A binder for this site on glutathione S-transferase from Plusiinae faced a mixed surface, with aromatic and aliphatic side chains on helices beside loops rich in polar groups. It had to cover the nonpolar patches without leaving buried polar atoms short of hydrogen-bond partners.

Target sequence: MTIDLYRSATSAPCATVQLVAAALDLELNLIDLNVTGGDHLKPEFLKINPQHTVPTIVDDGFSVWESRTIARYLANKYGKDSTLYPADVTLRALVDQRLDFDLGTLYTRFAQYIFPQLMGGKADEALGKKLEEAFGVLDAFLEGNTYAVGDHLTIADLSLVSTLSSIEAFGFSYKEYPILTKWYGLVKSSAPQCEELTGKMMSTIREILAARKAKQGS

Starting binder, a 67-residue minibinder: SIEEIAEDQFENLFLINIFFGVDLFDDEALIYKLIENYFGPDNEEKVDEVTDEILYLLKKFKEEALQ

Predicted starting complex, target first:
Amino acid sequence: MTIDLYRSATSAPCATVQLVAAALDLELNLIDLNVTGGDHLKPEFLKINPQHTVPTIVDDGFSVWESRTIARYLANKYGKDSTLYPADVTLRALVDQRLDFDLGTLYTRFAQYIFPQLMGGKADEALGKKLEEAFGVLDAFLEGNTYAVGDHLTIADLSLVSTLSSIEAFGFSYKEYPILTKWYGLVKSSAPQCEELTGKMMSTIREILAARKAKQGS
Amino acid sequence: SIEEIAEDQFENLFLINIFFGVDLFDDEALIYKLIENYFGPDNEEKVDEVTDEILYLLKKFKEEALQ
């Protein structure tokens, strides 16, 4: 039985869902939405997701969107024997905390920093500083842990590594954050298909950014 | 020209949508704010003109997508 994933190849939240599926040994039917052709606005997609965003999955007629919600759904339904989303209340709270940090702090500050630049504006140093502070917080809560939460890979690692891979593709380095750097390398090398999936996303992002820069510079 | 700037910004909004898996075209206030930031202070007329052209392009795009 195959789960449909509506996605964009360059979207970190979409990469999260692909990584979770890979860690659960789930097969995905990848459906690339042609946003420039308006596929996300067509009635058949709006019926599935009225917010018309990606990632969106359809699992045997059940549809849901929001990558971190999808991650929890897949782990709960298909990860009965997995440590990806532990049932222990304390561990689950920490996983949820990391997921909320990823969305509300890390990804949000990245968006705030980069959106004006994608529109042709200048980099805002204060927003860049706010993003760097999020790297420092991440570095701090990784102290004493092998993975984002304890000694096992969880959906928190997969969400964070996807976000950080996108940020890296836009030109950031984590070398000043030694615990973060070590953890990042570990997740890339140990999570199923992580290096391949995040690498392909990063390469595509870099190609688009390079092509855009060449057009502007010419 | 206003039209050329609006077309470039319309394309840039699609890049954001693709990179982040969102649809900024549902948020006209954010579009206006991003255009305002692009031009900087004391450019209200240009901001209004470019934003209006972007919204026209969006209307046309939506009409084509429903076909």
């Amino acid at each position: 039985m195959t789960i449909d994933l509506y996605r964009s190849a360059t979207s970190a939240p979409c990469a999260t869902v692909q990584l979770v599926a890979a860690a659960l040994d789930l097969e995905l039917n990848l459906i690339d939405l042609n946003v420039t052709g308006g596929d996300h606005l067509k009635p058949e997609f709006l019926k599935i997701n009225p917010q018309h965003t990606v990632p969106t999955i359809v699992d045997d007629g059940f549809s849901v969107w929001e990558s971190r919600t999808i991650a929890r759904y897949l782990a709960n339904k298909y990860g009965k024997d997995s440590t990806l989303y532990p049932a222990d209340v304390t561990l689950r709270a920490l996983v949820d905390q990391r997921l909320d940090f990823d969305l509300g702090t890390l990804y949000t500050r990245f968006a705030q920093y980069i959106f004006p630049q994608l529109m042709g504006g200048k980099a805002d140093e204060a927003l860049g500083k706010k993003l760097e502070e999020a790297f420092g917080v991440l570095d701090a809560f990784l102290e004493g842990n092998t993975y984002a939460v304890g000694d096992h890979l969880t959906i928190a690692d997969l969400s964070l590594v996807s976000t950080l891979s996108s940020i890296e593709a836009f030109g950031f380095s984590y070398k000043e954050y030694p615990i973060l750097t070590k953890w990042y390398g570990l997740v890339k090398s140990s999570a199923p298909q992580c290096e391949e999936l995040t690498g392909k996303m990063m390469s595509t992002i870099r190609e688009i950014l390079a092509a855009r820069k060449a057009k502007q510079g010419s | 020209s206003i039209e050329e700037i609006a077309e470039d910004q319309f394309e840039n909004l699609f890049l954001i949508n693709i990179f982040f898996g969102v649809d900024l075209f549902d948020d006209e206030a954010l579009i206006y704010k991003l255009i305002e930031n692009y031009f900087g202070p004391d450019n209200e007329e240009k901001v209004d003109e470019v934003t209006d052209e972007i919204l026209y392009l969006l209307k046309k795009f939506k009409e084509e997508a429903l076909q």

All structures were computer models, and effects on binding were predicted from them rather than measured. Each mutant of the binder was compared with the template, the best design so far, which was initially the starting sequence.

The first mutant combined Leu13Phe, Ile18Leu and Phe20Leu in helix 1 and was predicted to weaken binding greatly. In the template, Leu13 touched the target's Met119, the Ile18 backbone hydrogen-bonded to target Ser8 and Thr10, and Phe20 lay among target Tyr107, Phe110, Ala111, Ile114 and Phe115. Leucine might have filled that aromatic pocket poorly, but the mutant could not be placed reliably enough to tell.

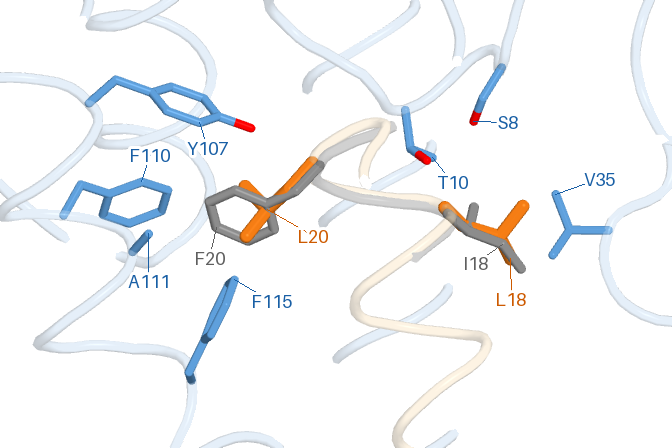
Phe20Leu and Ile18Leu with target Ser8, Thr10, Tyr107 and Phe115; close-ups show old side chains in gray, new ones in orange and target residues in blue. Only one of the repeated predictions is pictured each time, with dashes for its possible hydrogen bonds; the text follows the consensus of the predictions, so the two can differ.

With Ile18Gln and the loop mutation Leu24Val, predicted affinity increased. Gln18 kept the backbone hydrogen bonds, while the shorter Val24 only grazed the target's Phe115. An amide may have suited the polar surroundings of position 18, although the contacts did not explain the gain. This mutant became the template.

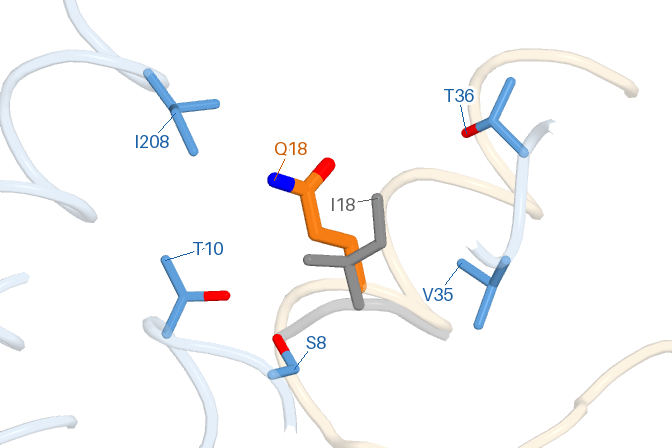
Ile18Gln with target Ser8, Thr10, Val35 and Thr36.

Leu15Phe, Ile16Val and Phe20Gln, all in helix 1, scored far below the template. Phe15 reached beyond target Arg212 to Leu118, Ile208 and Leu209, and Val16 kept its predecessor's partners. Gln20, however, retained only the target's Phe115, suggesting that lost pocket contact outweighed the gains.

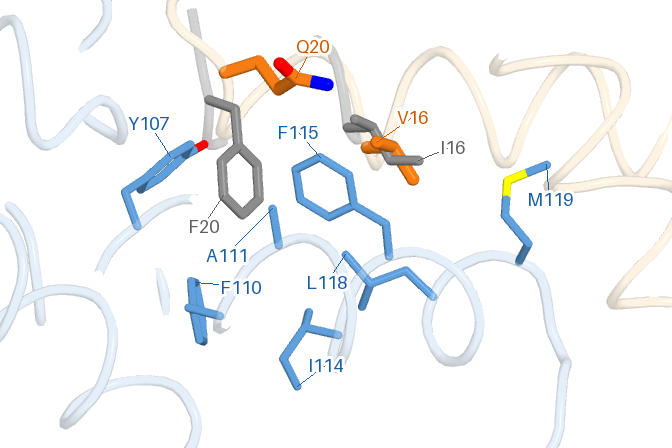
Phe20Gln and Ile16Val with target Tyr107, Phe110, Phe115 and Met119.

Phe14His and Phe19His, also in helix 1, were expected to reduce affinity sharply. His14 gave up target Val35 but hydrogen-bonded to the Thr36 backbone. His19 bonded to target Thr10 and Ser166 while losing the phenyl ring's contacts with Leu118, Ile208 and Leu209. The new bonds probably did not repay the cost of burying a polar ring.

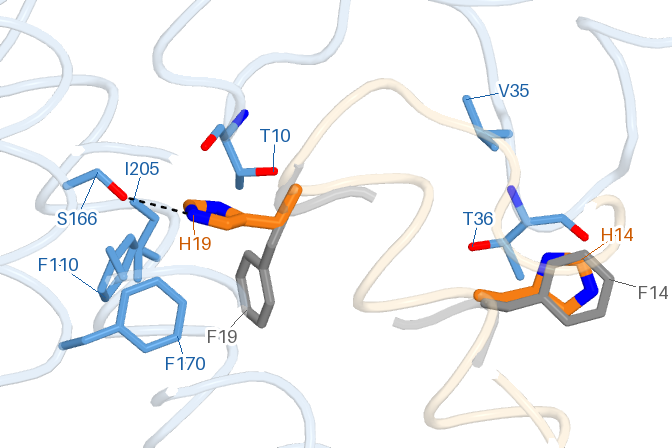
Phe19His and Phe14His with target Thr10, Thr36, Ser166 and Phe170.

Predicted affinity fell steeply with the helix 1 mutations Asn12Ser, Phe19Leu and Phe20Glu. Ser12 still hydrogen-bonded to target Arg212, but Leu19 lost Leu118, Ile208 and Leu209. Glu20 bonded to target Tyr107 yet left Phe110, Ala111 and Ile114, and a carboxylate was probably costly in so nonpolar a pocket. The binder's Gly21 also lost its backbone bond to target Val54.

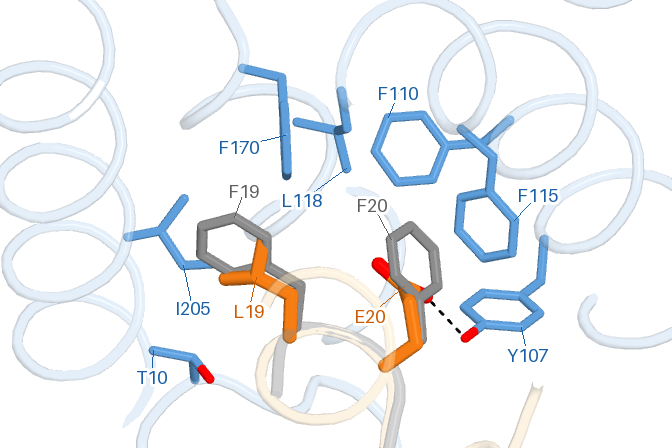
Phe19Leu and Phe20Glu with target Tyr107, Phe115, Phe170 and Ile205.

Leu13Ser, Phe14Met and Phe19Leu were predicted to diminish binding greatly. Ser13 scarcely reached target Met119, and Met14 kept Thr36 but lost Val35. Leu19 preserved most of its nonpolar partners, but the binder shifted, separating Phe20 from target Tyr107. Trimming several helix 1 side chains together may have unsettled the fit.

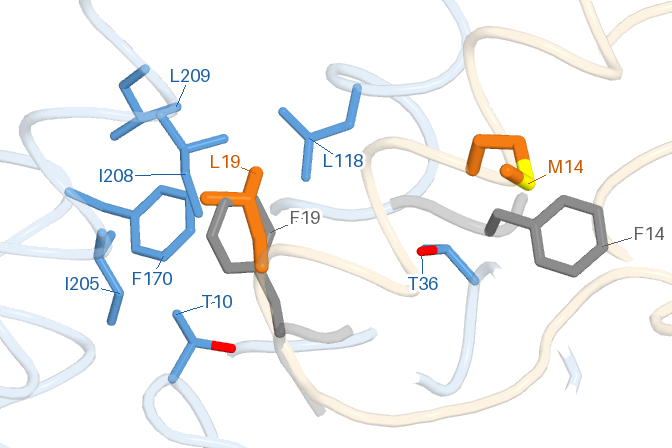
Phe19Leu and Phe14Met with target Thr10, Thr36, Phe170 and Ile208.

Gln9Met and Phe19Leu, joined by Tyr38Gly in helix 2, scored below the template. Met9 could not reproduce the glutamine's hydrogen bond to the backbone of target Met119. Leu19 kept most of its partners, but Phe20 again lost target Tyr107. Position 38 had little target contact either way, though glycine could have destabilized its helix.

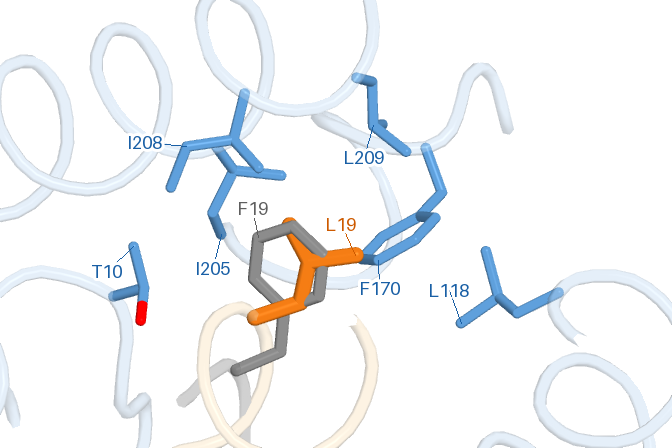
Phe19Leu with target Thr10, Leu118, Phe170 and Ile208.

A mutant carrying Phe19Met, Phe20Ile, Asp23Leu and Leu66Val was predicted to weaken binding severely. Met19 lost target Thr10, Leu118 and Ile208, and Ile20 kept only Tyr107 and Phe115. In the loop, leucine could not replace the hydrogen bonds from Asp23 to target His40 and His52. Position 66, in helix 3, remained peripheral, so the other losses were likelier causes.

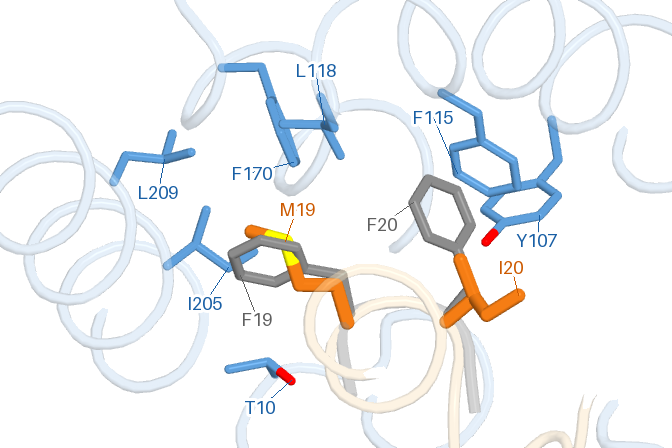
Phe19Met and Phe20Ile with target Tyr107, Phe115, Phe170 and Ile205.

Phe19Thr, Asp23Asn and Leu34Ile brought a large decrease in predicted affinity. No dependable model of the complex emerged. Threonine was plausibly too small and polar to replace Phe19, but the mutant also removed the charge facing the target's histidines and reshaped a helix 2 residue that had touched target Phe115, Pro116 and Met119.

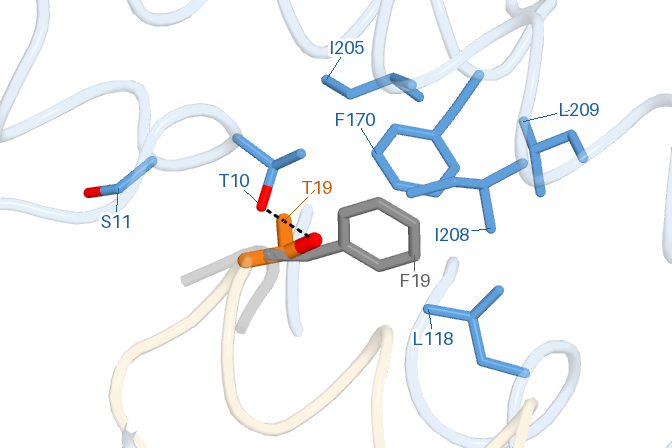
Phe19Thr with target Thr10, Phe170, Ile205 and Ile208.

Together, Phe14His, Leu15Ala, Asp23Glu and Val24Pro were expected to reduce affinity substantially. His14 lost target Val35, Ala15 largely withdrew from Arg212, and Glu23 kept the hydrogen bond to His40 but not to His52. Pro24 made no lasting contact and may have distorted the binder's loop, where Gly21 lost its bond to target Val54.

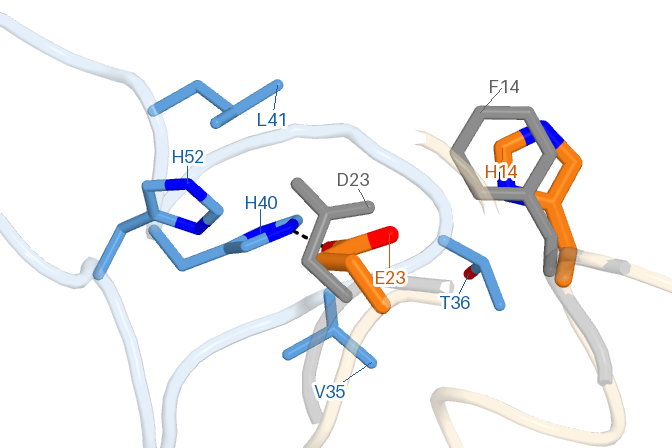
Asp23Glu and Phe14His with target Val35, Thr36, His40 and His52.

Phe14Leu, Asn17Ser, Phe19Leu and Asn37Ala were predicted to boost binding. Leu14 touched only target Thr36, and Leu19 touched Thr10 and Ile208 while hydrogen-bonding to Thr10 through its backbone. Ser17 in helix 1 and Ala37 in helix 2 made little or no contact. The binder's Gln18 gained hydrogen bonds to target Ser8 and the backbones of Leu33 and Val35, perhaps because smaller neighbors gave it room. Those backbone bonds had also appeared in the Phe14His/Phe19His mutant, so they were evidently no guarantee, and Phe19Leu had fared badly in other combinations. All four mutations entered the template.

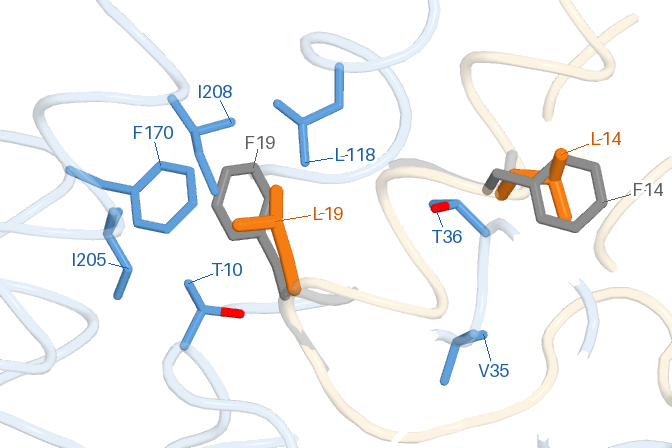
Phe19Leu and Phe14Leu with target Thr10, Val35, Thr36 and Ile208.

Phe20Trp, with Leu34Ile and Tyr38Phe in helix 2, scored far below this new template. Trp20 kept the pocket contacts and added a side-chain hydrogen bond to target Tyr107, while Phe38 still touched Gly120. Ile34, however, lost target Phe115 and Pro116, and the binder's Asp26 lost its bond to target His52. The bulky indole or the branched isoleucine could have disturbed the surrounding fit.

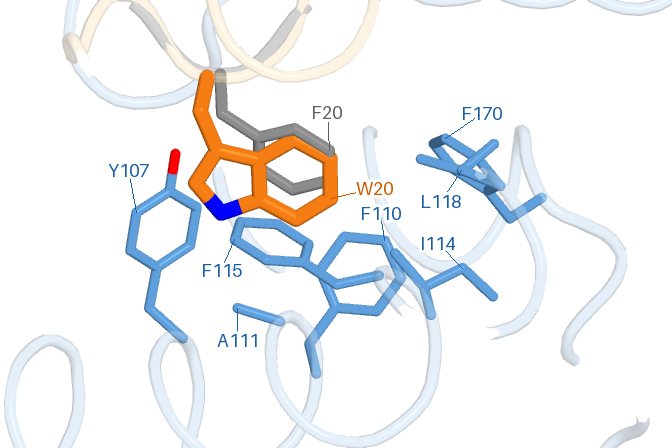
Phe20Trp with target Tyr107, Phe110, Ile114, Phe115 and Phe170.

Leu15Val and the loop mutation Asp26Asn left predicted affinity essentially unchanged. Val15 still lay against target Arg212, and Asn26 still hydrogen-bonded to His52, suggesting that this bond did not require a charge. The template was retained.

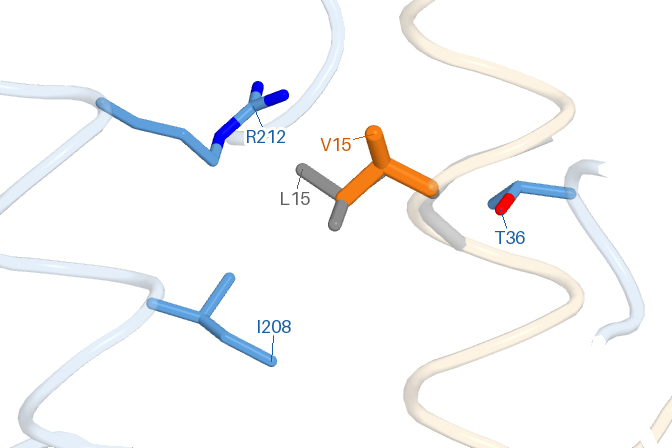
Leu15Val with target Thr36, Ile208 and Arg212.

Leu19Pro, Phe20Asp and Ile35Ala were predicted to diminish binding drastically. The mutant could not be positioned with confidence. Proline lacks a backbone NH and could have disrupted helix 1 beside target Thr10, while aspartate brought charge to the aromatic pocket. Ile35, in helix 2, had only brushed target Met119.

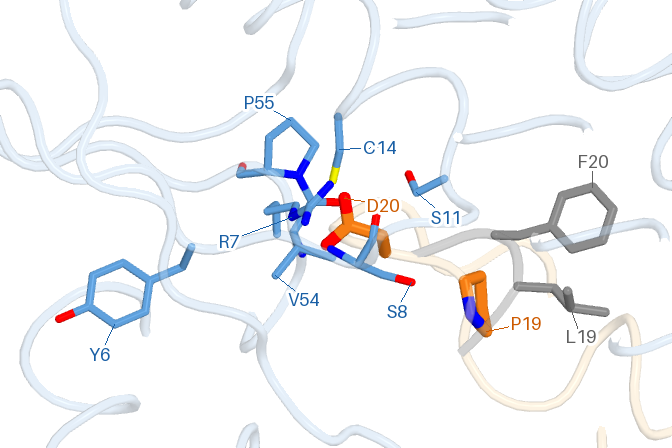
Phe20Asp and Leu19Pro, laid onto the template's pose, with target Ser8, Ser11, Val54 and Pro55.

Gln18Arg and Leu30Tyr scored about level with the template, which was kept. Arg18 abandoned the glutamine's hydrogen bonds to target Ser8, Leu33, Val35 and Thr36 and leaned against Ile208. Tyr30, in helix 2, preserved contact with target Phe115. The binder's Leu19 gained target Leu118 and Phe170, which may have offset the polar losses.

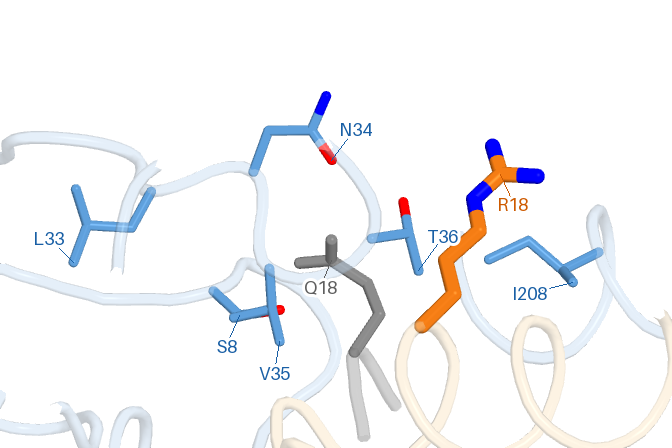
Gln18Arg with target Ser8, Leu33, Val35, Thr36 and Ile208.

Leu19Met, with Leu58Tyr and Leu66Gln in helix 3, was expected to enhance affinity. The longer, flexible Met19 added target Phe170 and Ile205 and a backbone hydrogen bond to Ser11. Tyr58 reached target Leu41, where leucine had made no stable contact, and Gln66 traded contact with Pro43 for a hydrogen bond to the Leu41 backbone. Either region could have supplied the gain; the earlier Met19 mutant had also lacked Phe20 and Asp23. All three mutations were kept.

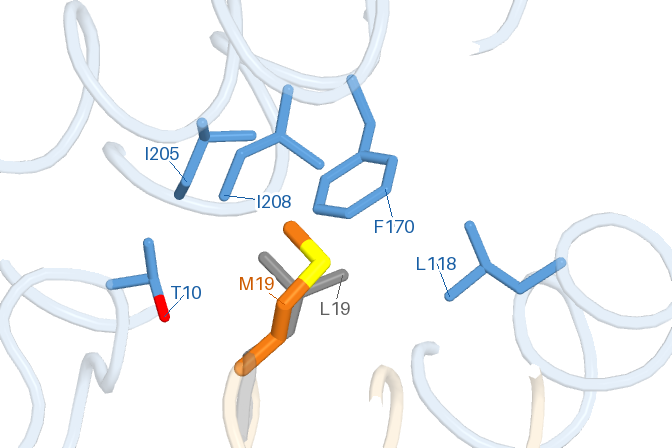
Leu19Met with target Thr10, Phe170, Ile205 and Ile208.

This mutant was the best overall, with a confidently modelled interface and predicted binding far stronger than at the start. It carried Phe14Leu, Asn17Ser, Ile18Gln, Phe19Met, Leu24Val, Asn37Ala, Leu58Tyr and Leu66Gln.

Final binder: SIEEIAEDQFENLLLISQMFGVDVFDDEALIYKLIEAYFGPDNEEKVDEVTDEILYLYKKFKEEAQQ

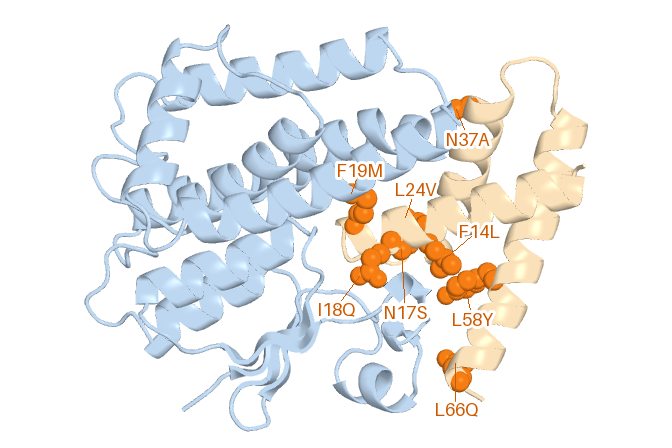
The final complex, with the target pale blue, the binder pale orange and side chains differing from the start as orange spheres.

Because mutations always came in groups, individual preferences remained inferences. The predictions favored phenylalanine at binder position 20, among the target's Tyr107, Phe110, Ile114 and Phe115; every mutant replacing it scored far lower. Position 19 suited a sizable nonpolar residue, with methionine reaching target Phe170, Ile205 and Ile208, though the result depended on accompanying mutations. Binder Leu13, Ile16 and Leu34 covered the target's Phe115 and Met119 patch.

Around this core, the predictions favored hydrogen-bonding side chains: binder Gln9 toward the target's Met119 backbone, Gln18 toward Ser8 and the Leu33 to Thr36 backbone, and Asp23 and Asp26 toward His52. Arginine at 18 and asparagine at 26 appeared tolerable. Binder Tyr58 and Gln66 extended the interface over target Leu41. The models argued against polar or charged residues at binder positions 19 and 20, proline in or just after helix 1, and changes that stripped the loop of its hydrogen bonds to the target.